The surface this binder covers is made mostly of loops, with exposed backbone, a few hydrophobic side chains and a short acidic stretch of helix. It belongs to a DUF2703 domain-containing protein from Nitrospinaceae, and the sequence used may be just one domain of that protein.

Target sequence: MKIEFLYFKDCPGYLSTLHSLEKITADLSPRTTIEKIEITSEKQARQYRFLGSPSIRINGRDIEGGEEDLEYGLKCRIYSETGSGMPSEKLIRQALQAAGK

Starting design, a 94-residue helical minibinder: NQDELLSEREWRRFLNKAHKVLVKKLKKRYGEVSDQIISGVAAVLIGKAYAAAEAAGEALIAKAIKKYVKKKLKELLKKVSKENAEEDLKKIIQ

Computed backbone of the complex, before any changes:
């Protein structure tokens, strides 16, 4: 299992999201490390296909999905599940559980 | 589904379009503030509008979000002058 945390500083709740991801990963998959990837430019955002901060990928797939409707960019994102810039802990937990099957 | 009249895809596109529109409006008002801060402020306003729509028990969430976003933006424009914009907008995103 490969977990990637992609972020851009100055977006609301990226640190809170990282702490939630770390907590849930330690609980559900304690041997898995989280790769933290800071995105600092539009060029890097395109290279990583960055959907906005914060993003969480498990085995290369975004935890919310729907990437075809999102643009790449050096920006903050909105999670459709929460209507905010942060995923819920439920979404993170469900994605980790699905990958651990 | 977050709105009875919208598919999951339409809902996701609605939220992301609302964010883009807000970014454009904020950049027009606060052009010297970095794109990064503007993007974050727009995300906060949408999140607050969503929370307000849910707290009010709104049945048509997307329509309610449009209403609350306009209200939250008007309030922001009154509180945040161009002179202190970067500092004041940073406080909004913490």

All structures and outcomes here come from computation, and no affinity has been measured. Each trial makes swaps in the incumbent, the best design so far, and they are carried forward only if the variant outranks it. Swaps always name binder residues.

Trial 1 is L15Y+H19Y, both in helix 1. L15 rests on target I78 and S80, and H19 also meets I78. Modelled binding suffers badly, and the variant finds no reliable placement. Tyrosines may be too bulky around target I78, though either swap could be responsible.

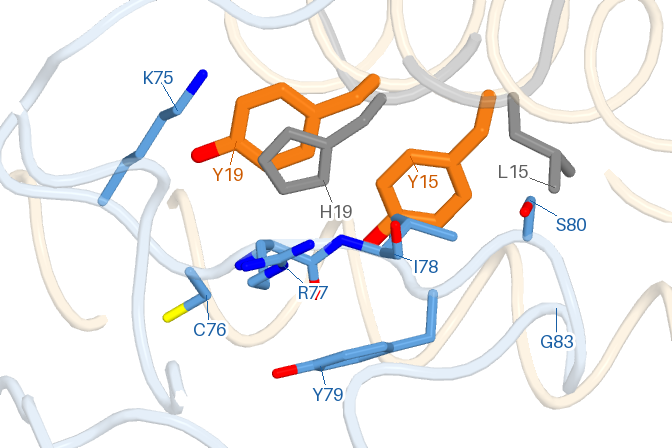
L15Y+H19Y laid onto the incumbent's pose near target I78 and S80, with old side chains gray, new ones orange and target residues blue. These views use one predicted model apiece and draw its polar contacts as dashes; the text follows the consensus of the predictions, so the two can differ.

Trial 2 is R12N+I93L. R12, in helix 1, lies against target G66, D69, L70 and S80 and forms a salt bridge with D69, while I93, in helix 4, touches target D10. The pair is predicted to strongly disfavor binding, leaving the docking uncertain. Asparagine lacks arginine's reach and charge, a plausible cause, but the leucine is not tested separately.

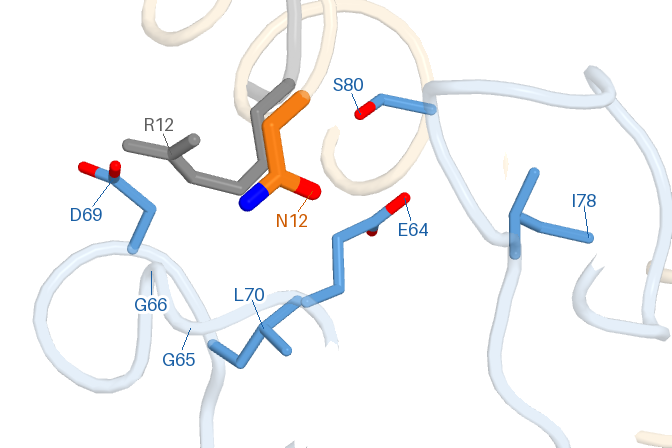
R12N with target G66, D69, L70 and S80.

Trial 3 is S39I+A43Y, in helix 2. S39 sits against target C76 and hydrogen-bonds to its backbone, and A43 grazes target P12, C76 and I78. Predicted binding is much weaker, with no dependable arrangement of the chains. Isoleucine has no hydroxyl for that bond, and tyrosine may overfill the space beside it.

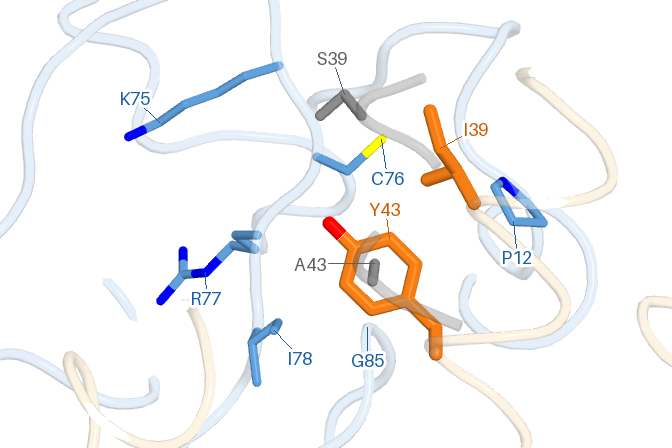
S39I+A43Y with target P12, C76 and I78.

Trial 4 is H19M+I93D, replacing residues that touch target I78 and D10, respectively. In the model this seems to diminish affinity sharply, and no convincing complex forms. Aspartate beside target D10 would bring like charges together, and flexible methionine may be a poor substitute for the histidine ring.

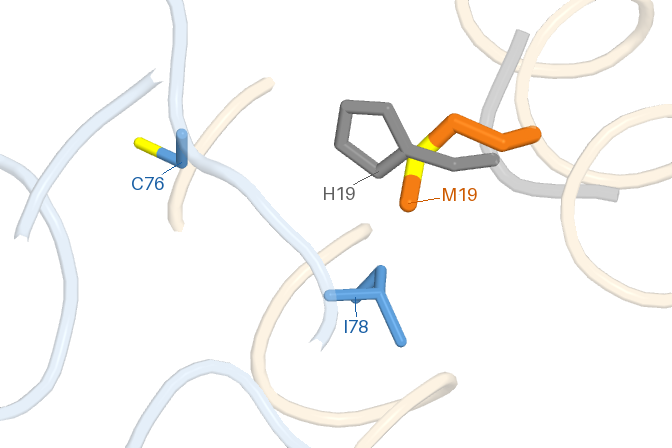
H19M laid onto the incumbent's pose beside target C76 and I78.

Trial 5 is R9K+V44A. R9, in helix 1, lies against target D69 in a salt bridge, and V44, in helix 2, covers target P12. The pair hurts predicted binding. K9 still touches D69 but loses the bridge, and A44 only skims P12. Binder I93 now reaches P12, while binder R12 stops packing against D69. Both the lost charge pair and the thinner hydrophobic cover probably cost something.

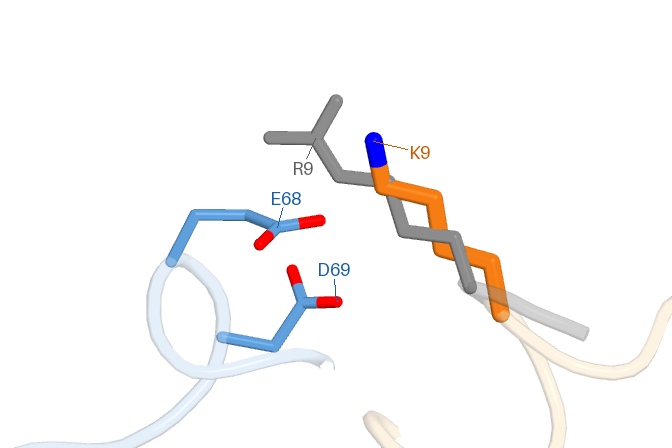
R9K with target E68 and D69.

Trial 6 is G40L+A43Y. In helix 2, G40 lightly brushes target D10, P12 and C76, and A43 does the same to P12, C76 and I78. These swaps heavily disfavor computed binding, and the binder's position is unresolved. Light contact need not mean spare room: small residues may be what lets this helix approach so closely.

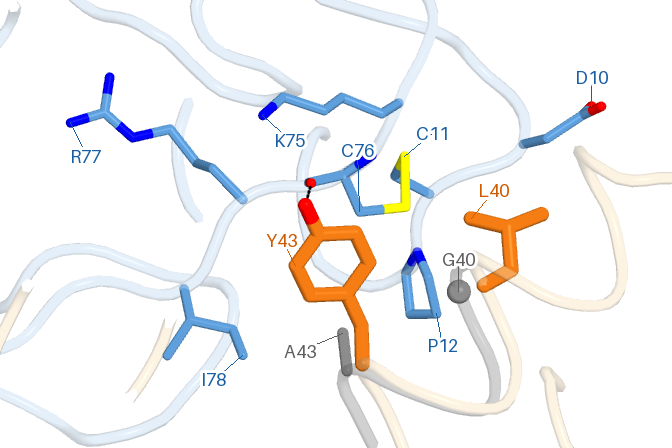
G40L+A43Y with target D10, P12, C76 and I78.

Trial 7 is R9Q+R13K. Both helix 1 arginines touch target D69, R9 through a salt bridge. Binding is expected to be weaker. Q9 makes a hydrogen bond to D69 and K13 stays in contact, but binder R12 again loses its packing there. A neutral hydrogen bond likely falls short of the charged one it replaces.

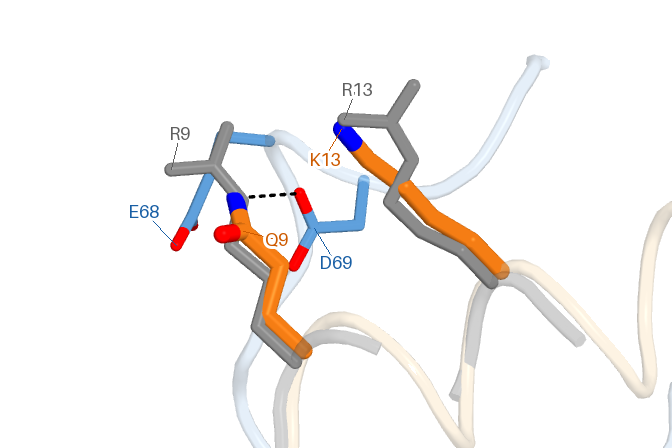
R9Q+R13K with target E68 and D69.

Trial 8 is R12A+Y50L. R12 bridges to target D69 and lies along G66, L70 and S80, while Y50, in helix 2, leans on target T82 and G83. The swaps seem to cut modelled affinity severely, with no trustworthy pose. Alanine gives up both charge and a long packing surface, which may suffice as an explanation, although the leucine could contribute.

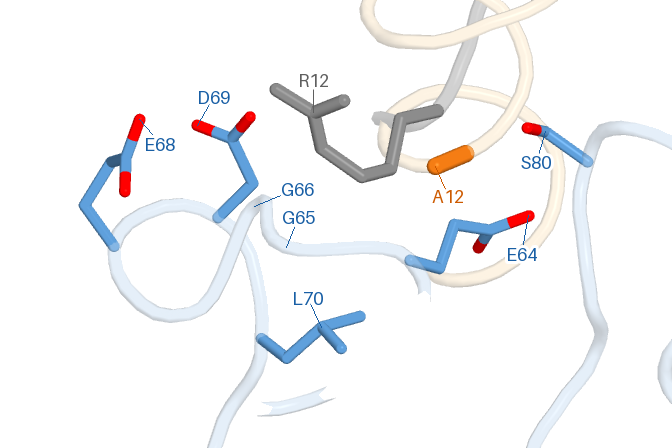
R12A with target G66, D69, L70 and S80.

Trial 9 is G47A+Y50T, in helix 2. G47 hardly reaches target G83 and S84, and Y50 rests on T82 and G83. The pair helps predicted binding, and this variant becomes the incumbent. A47 settles against S84, while T50 gives up T82 but stays on G83 and hydrogen-bonds to its backbone. Alanine probably fills a small gap and steadies the helix, and a short hydroxyl side chain suits exposed loop backbone. The credit cannot be divided between them.

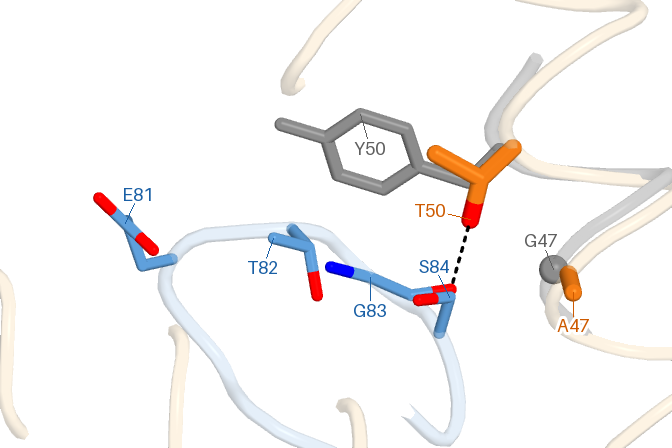
G47A+Y50T with target T82, G83 and S84.

Trial 10 is N16Q+I93V. N16, in helix 1, touches target L70, and I93 touches target D10. The swaps favor binding in the model, and both join the incumbent. Q16 keeps L70 and hydrogen-bonds to the backbone of target I78, while V93 contacts target D10, C11 and P12. A longer amide and a more compact hydrophobic residue may each fit better. Binder R12 loses its packing on target D69 here too, so that loss alone is a poor explanation for trials 5 and 7.

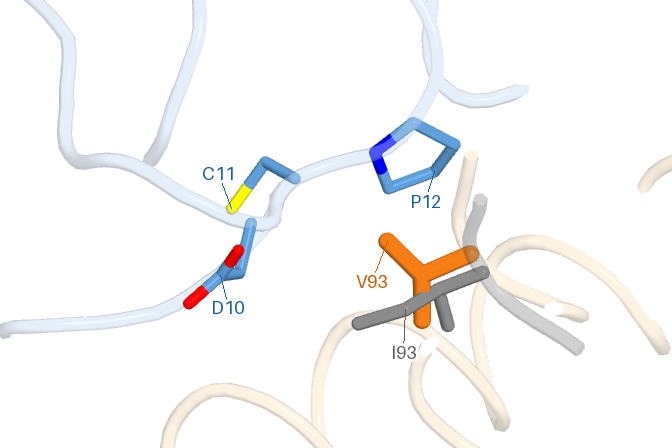
I93V with target D10, C11 and P12.

Trial 11 is I37V+A47P, in helix 2. I37 just grazes target D10, and A47 sits on target S84. Computed binding is far weaker, and the model cannot place the binder with confidence. Proline is the natural suspect, since it lacks the backbone hydrogen that a helix needs and tends to kink it.

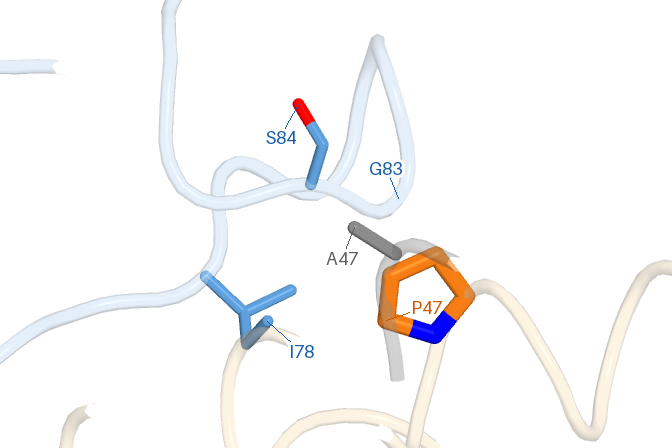
A47P with target I78, G83 and S84.

Trial 12 is R12K+I37V. R12 pairs with target D69 and touches G66, L70 and S80, and I37 brushes target D10. This seems to diminish predicted affinity. K12 keeps L70 and S80, but moves its salt bridge to target E64 and hydrogen-bonds to the G65 backbone. V37 makes no lasting contact. Charge alone apparently does not reproduce arginine's fit. Because the complex survives with I37V present, proline looks more clearly to blame for trial 11.

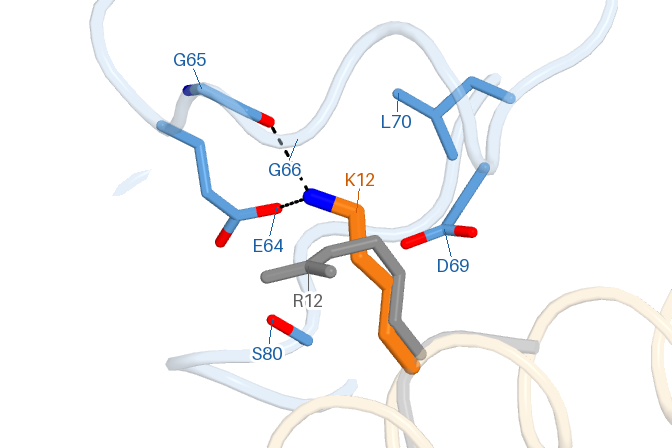
R12K with target E64, G65, D69, L70 and S80.

Trial 13 is H19I+Q36V. H19 touches target I78, and Q36, in helix 2, lies against target F8. Modelled binding is greatly hurt, and no clear binding mode emerges. Both newcomers branch close to the backbone, which may strain the helices or spoil their reach. H19 has now been replaced three ways with large losses, though always alongside another swap.

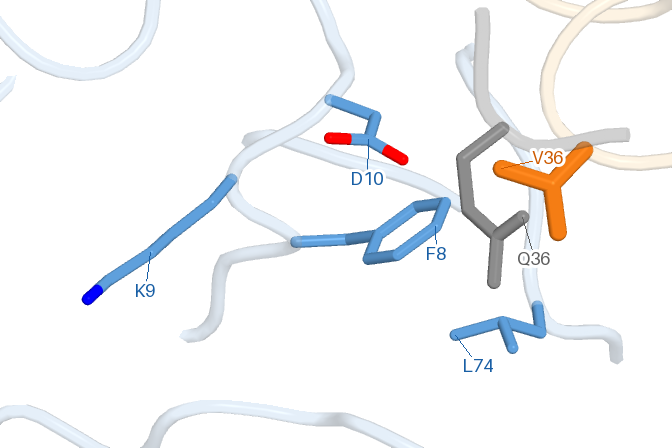
Q36V with target F8, D10 and L74.

Trial 14 is R12Y+V93R. R12 holds its salt bridge to target D69 and its contacts with G66, L70 and S80, and V93 nestles against target D10, C11 and P12. The pair is computed to strongly disfavor binding, with no credible docking. Tyrosine cannot supply the bridge, and arginine, although attractive to D10 in principle, may be too large for valine's niche.

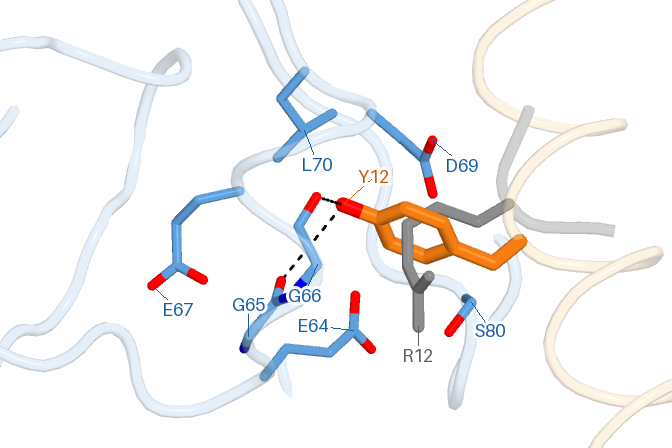
R12Y with target G66, D69, L70 and S80.

Trial 15 is A43V+L73F. A43 now rests on target P12, while L73, in helix 3, has no persistent contact with the target. Predicted binding is stronger, and the variant takes over as incumbent. V43 spans target P12, C76 and I78, and binder R12 regains its packing on target D69 and adds a salt bridge to E68. Valine probably fills a shallow hydrophobic hollow. F73 stays off the interface, but an indirect effect through the binder's fold cannot be excluded.

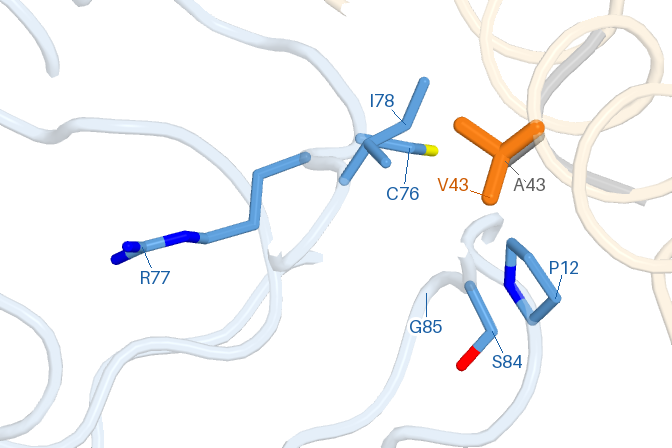
A43V with target P12, C76 and I78.

Trial 16 is R13K+V43F. R13 now forms a salt bridge with target D69 as it lies against it, and V43 contacts target P12, C76 and I78. Affinity seems to fall steeply in the prediction, and the pose becomes unreliable. R13K did not undo the complex in trial 7, which points toward phenylalanine. Together with the tyrosine trials, this suggests that position 43 has room for valine but not for a ring.

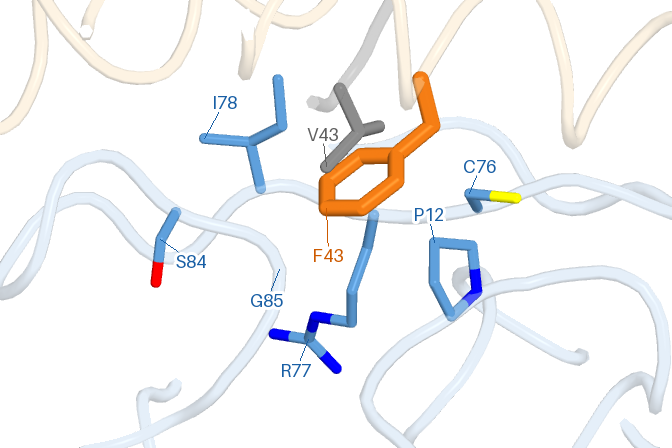
V43F with target P12, C76 and I78.

Trial 17 is R9N+Q36L. R9 is salt-bridged to target D69, and Q36 now touches target F8 and L74. The swaps hurt computed binding. L36 keeps both contacts, but N9 scarcely reaches D69, and binder R12 loses its bridge to target E68. The cost likely comes from the weakened hold on the acidic stretch.

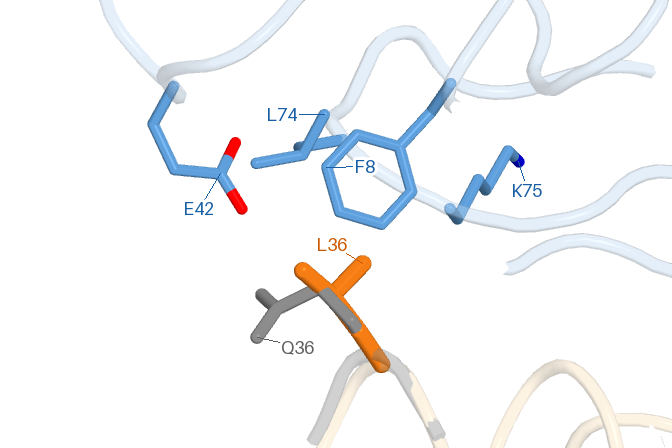
Q36L with target F8 and L74.

Trial 18 is Q16H+I46S. Q16 touches target L70, and I46, in helix 2, lies on target I78. The pair is expected to disfavor binding by a wide margin. H16 keeps L70, but S46 only skims target I78 and G83. Binder R9 and R12 stop packing against target D69, as does binder W11 against target S80. Uncovering hydrophobic I78 may loosen the whole interface, though histidine could also disturb helix 1.

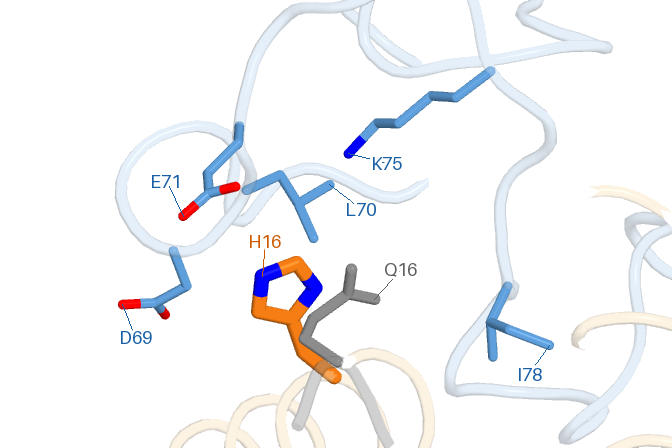
Q16H with target D69, L70 and I78.

Trial 19 is R9F+Q94R. R9 pairs with target D69, and Q94, at the binder's C-terminus, grazes target D10. Modelled binding is weaker. R94 gains a salt bridge to D10, but F9 has little contact with D69, binder R12 loses its bridge to target E68, and binder R13 no longer packs against D69. A new charge pair at the chain's end apparently does not repay those losses.

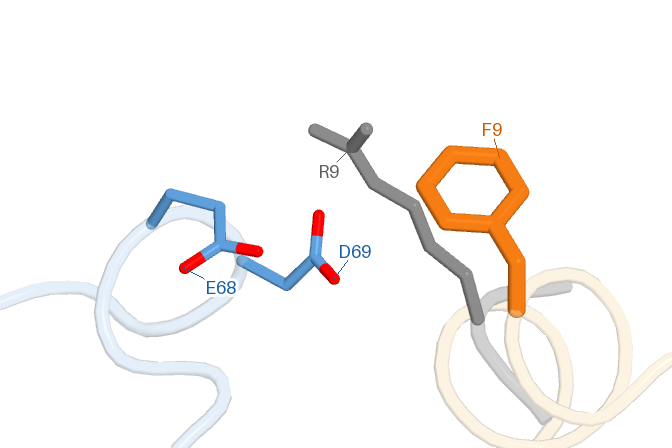
R9F with target E68 and D69.

The best design overall is the incumbent from trial 15, carrying N16Q+A43V+G47A+Y50T+L73F+I93V. It ranks far above the start, and its interface is predicted with confidence.

Final design: NQDELLSEREWRRFLQKAHKVLVKKLKKRYGEVSDQIISGVAVVLIAKATAAAEAAGEALIAKAIKKYVKKKFKELLKKVSKENAEEDLKKIVQ

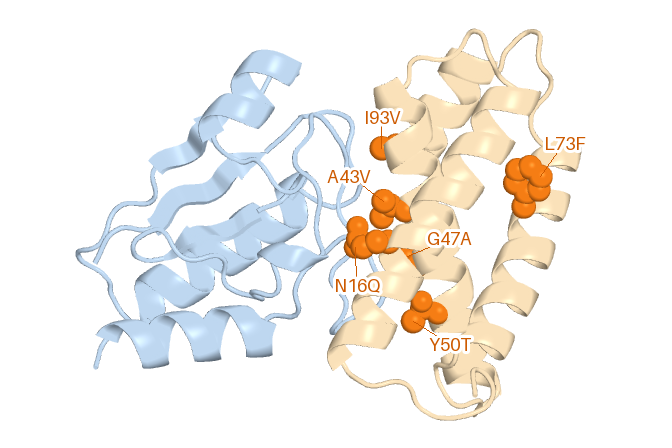
The final complex, with the target pale blue, the binder pale orange and side chains that differ from the start as orange spheres.

Because the swaps come in pairs, preferences at single positions remain inferences. At target E68 and D69, the predictions favor arginines at binder positions 9, 12 and 13. Every variant replacing one of them ranks lower, even with lysine. Nearby, binder K20 pairs with target E71, and Q16 rests on target L70.

Around target P12, C76 and I78, the predictions favor closely fitted, mostly hydrophobic side chains: binder L15, H19 and I46 on I78, valine at 43 across the hollow, and valines at 44 and 93 on P12. Where the helix passes close, they favor keeping glycine at 40 and using alanine at 47. Exposed target backbone is met by hydrogen bonds from binder W11 to S80, S39 to C76 and T50 to G83, while binder Q36 lies on target F8 and L74.

The predictions argue against aromatic rings at binder position 43, proline at 47, charged residues at 93, shrinking 44 or 46, and replacing H19. Overall they favor keeping the arginines and adjusting the fit by about a methyl group at a time.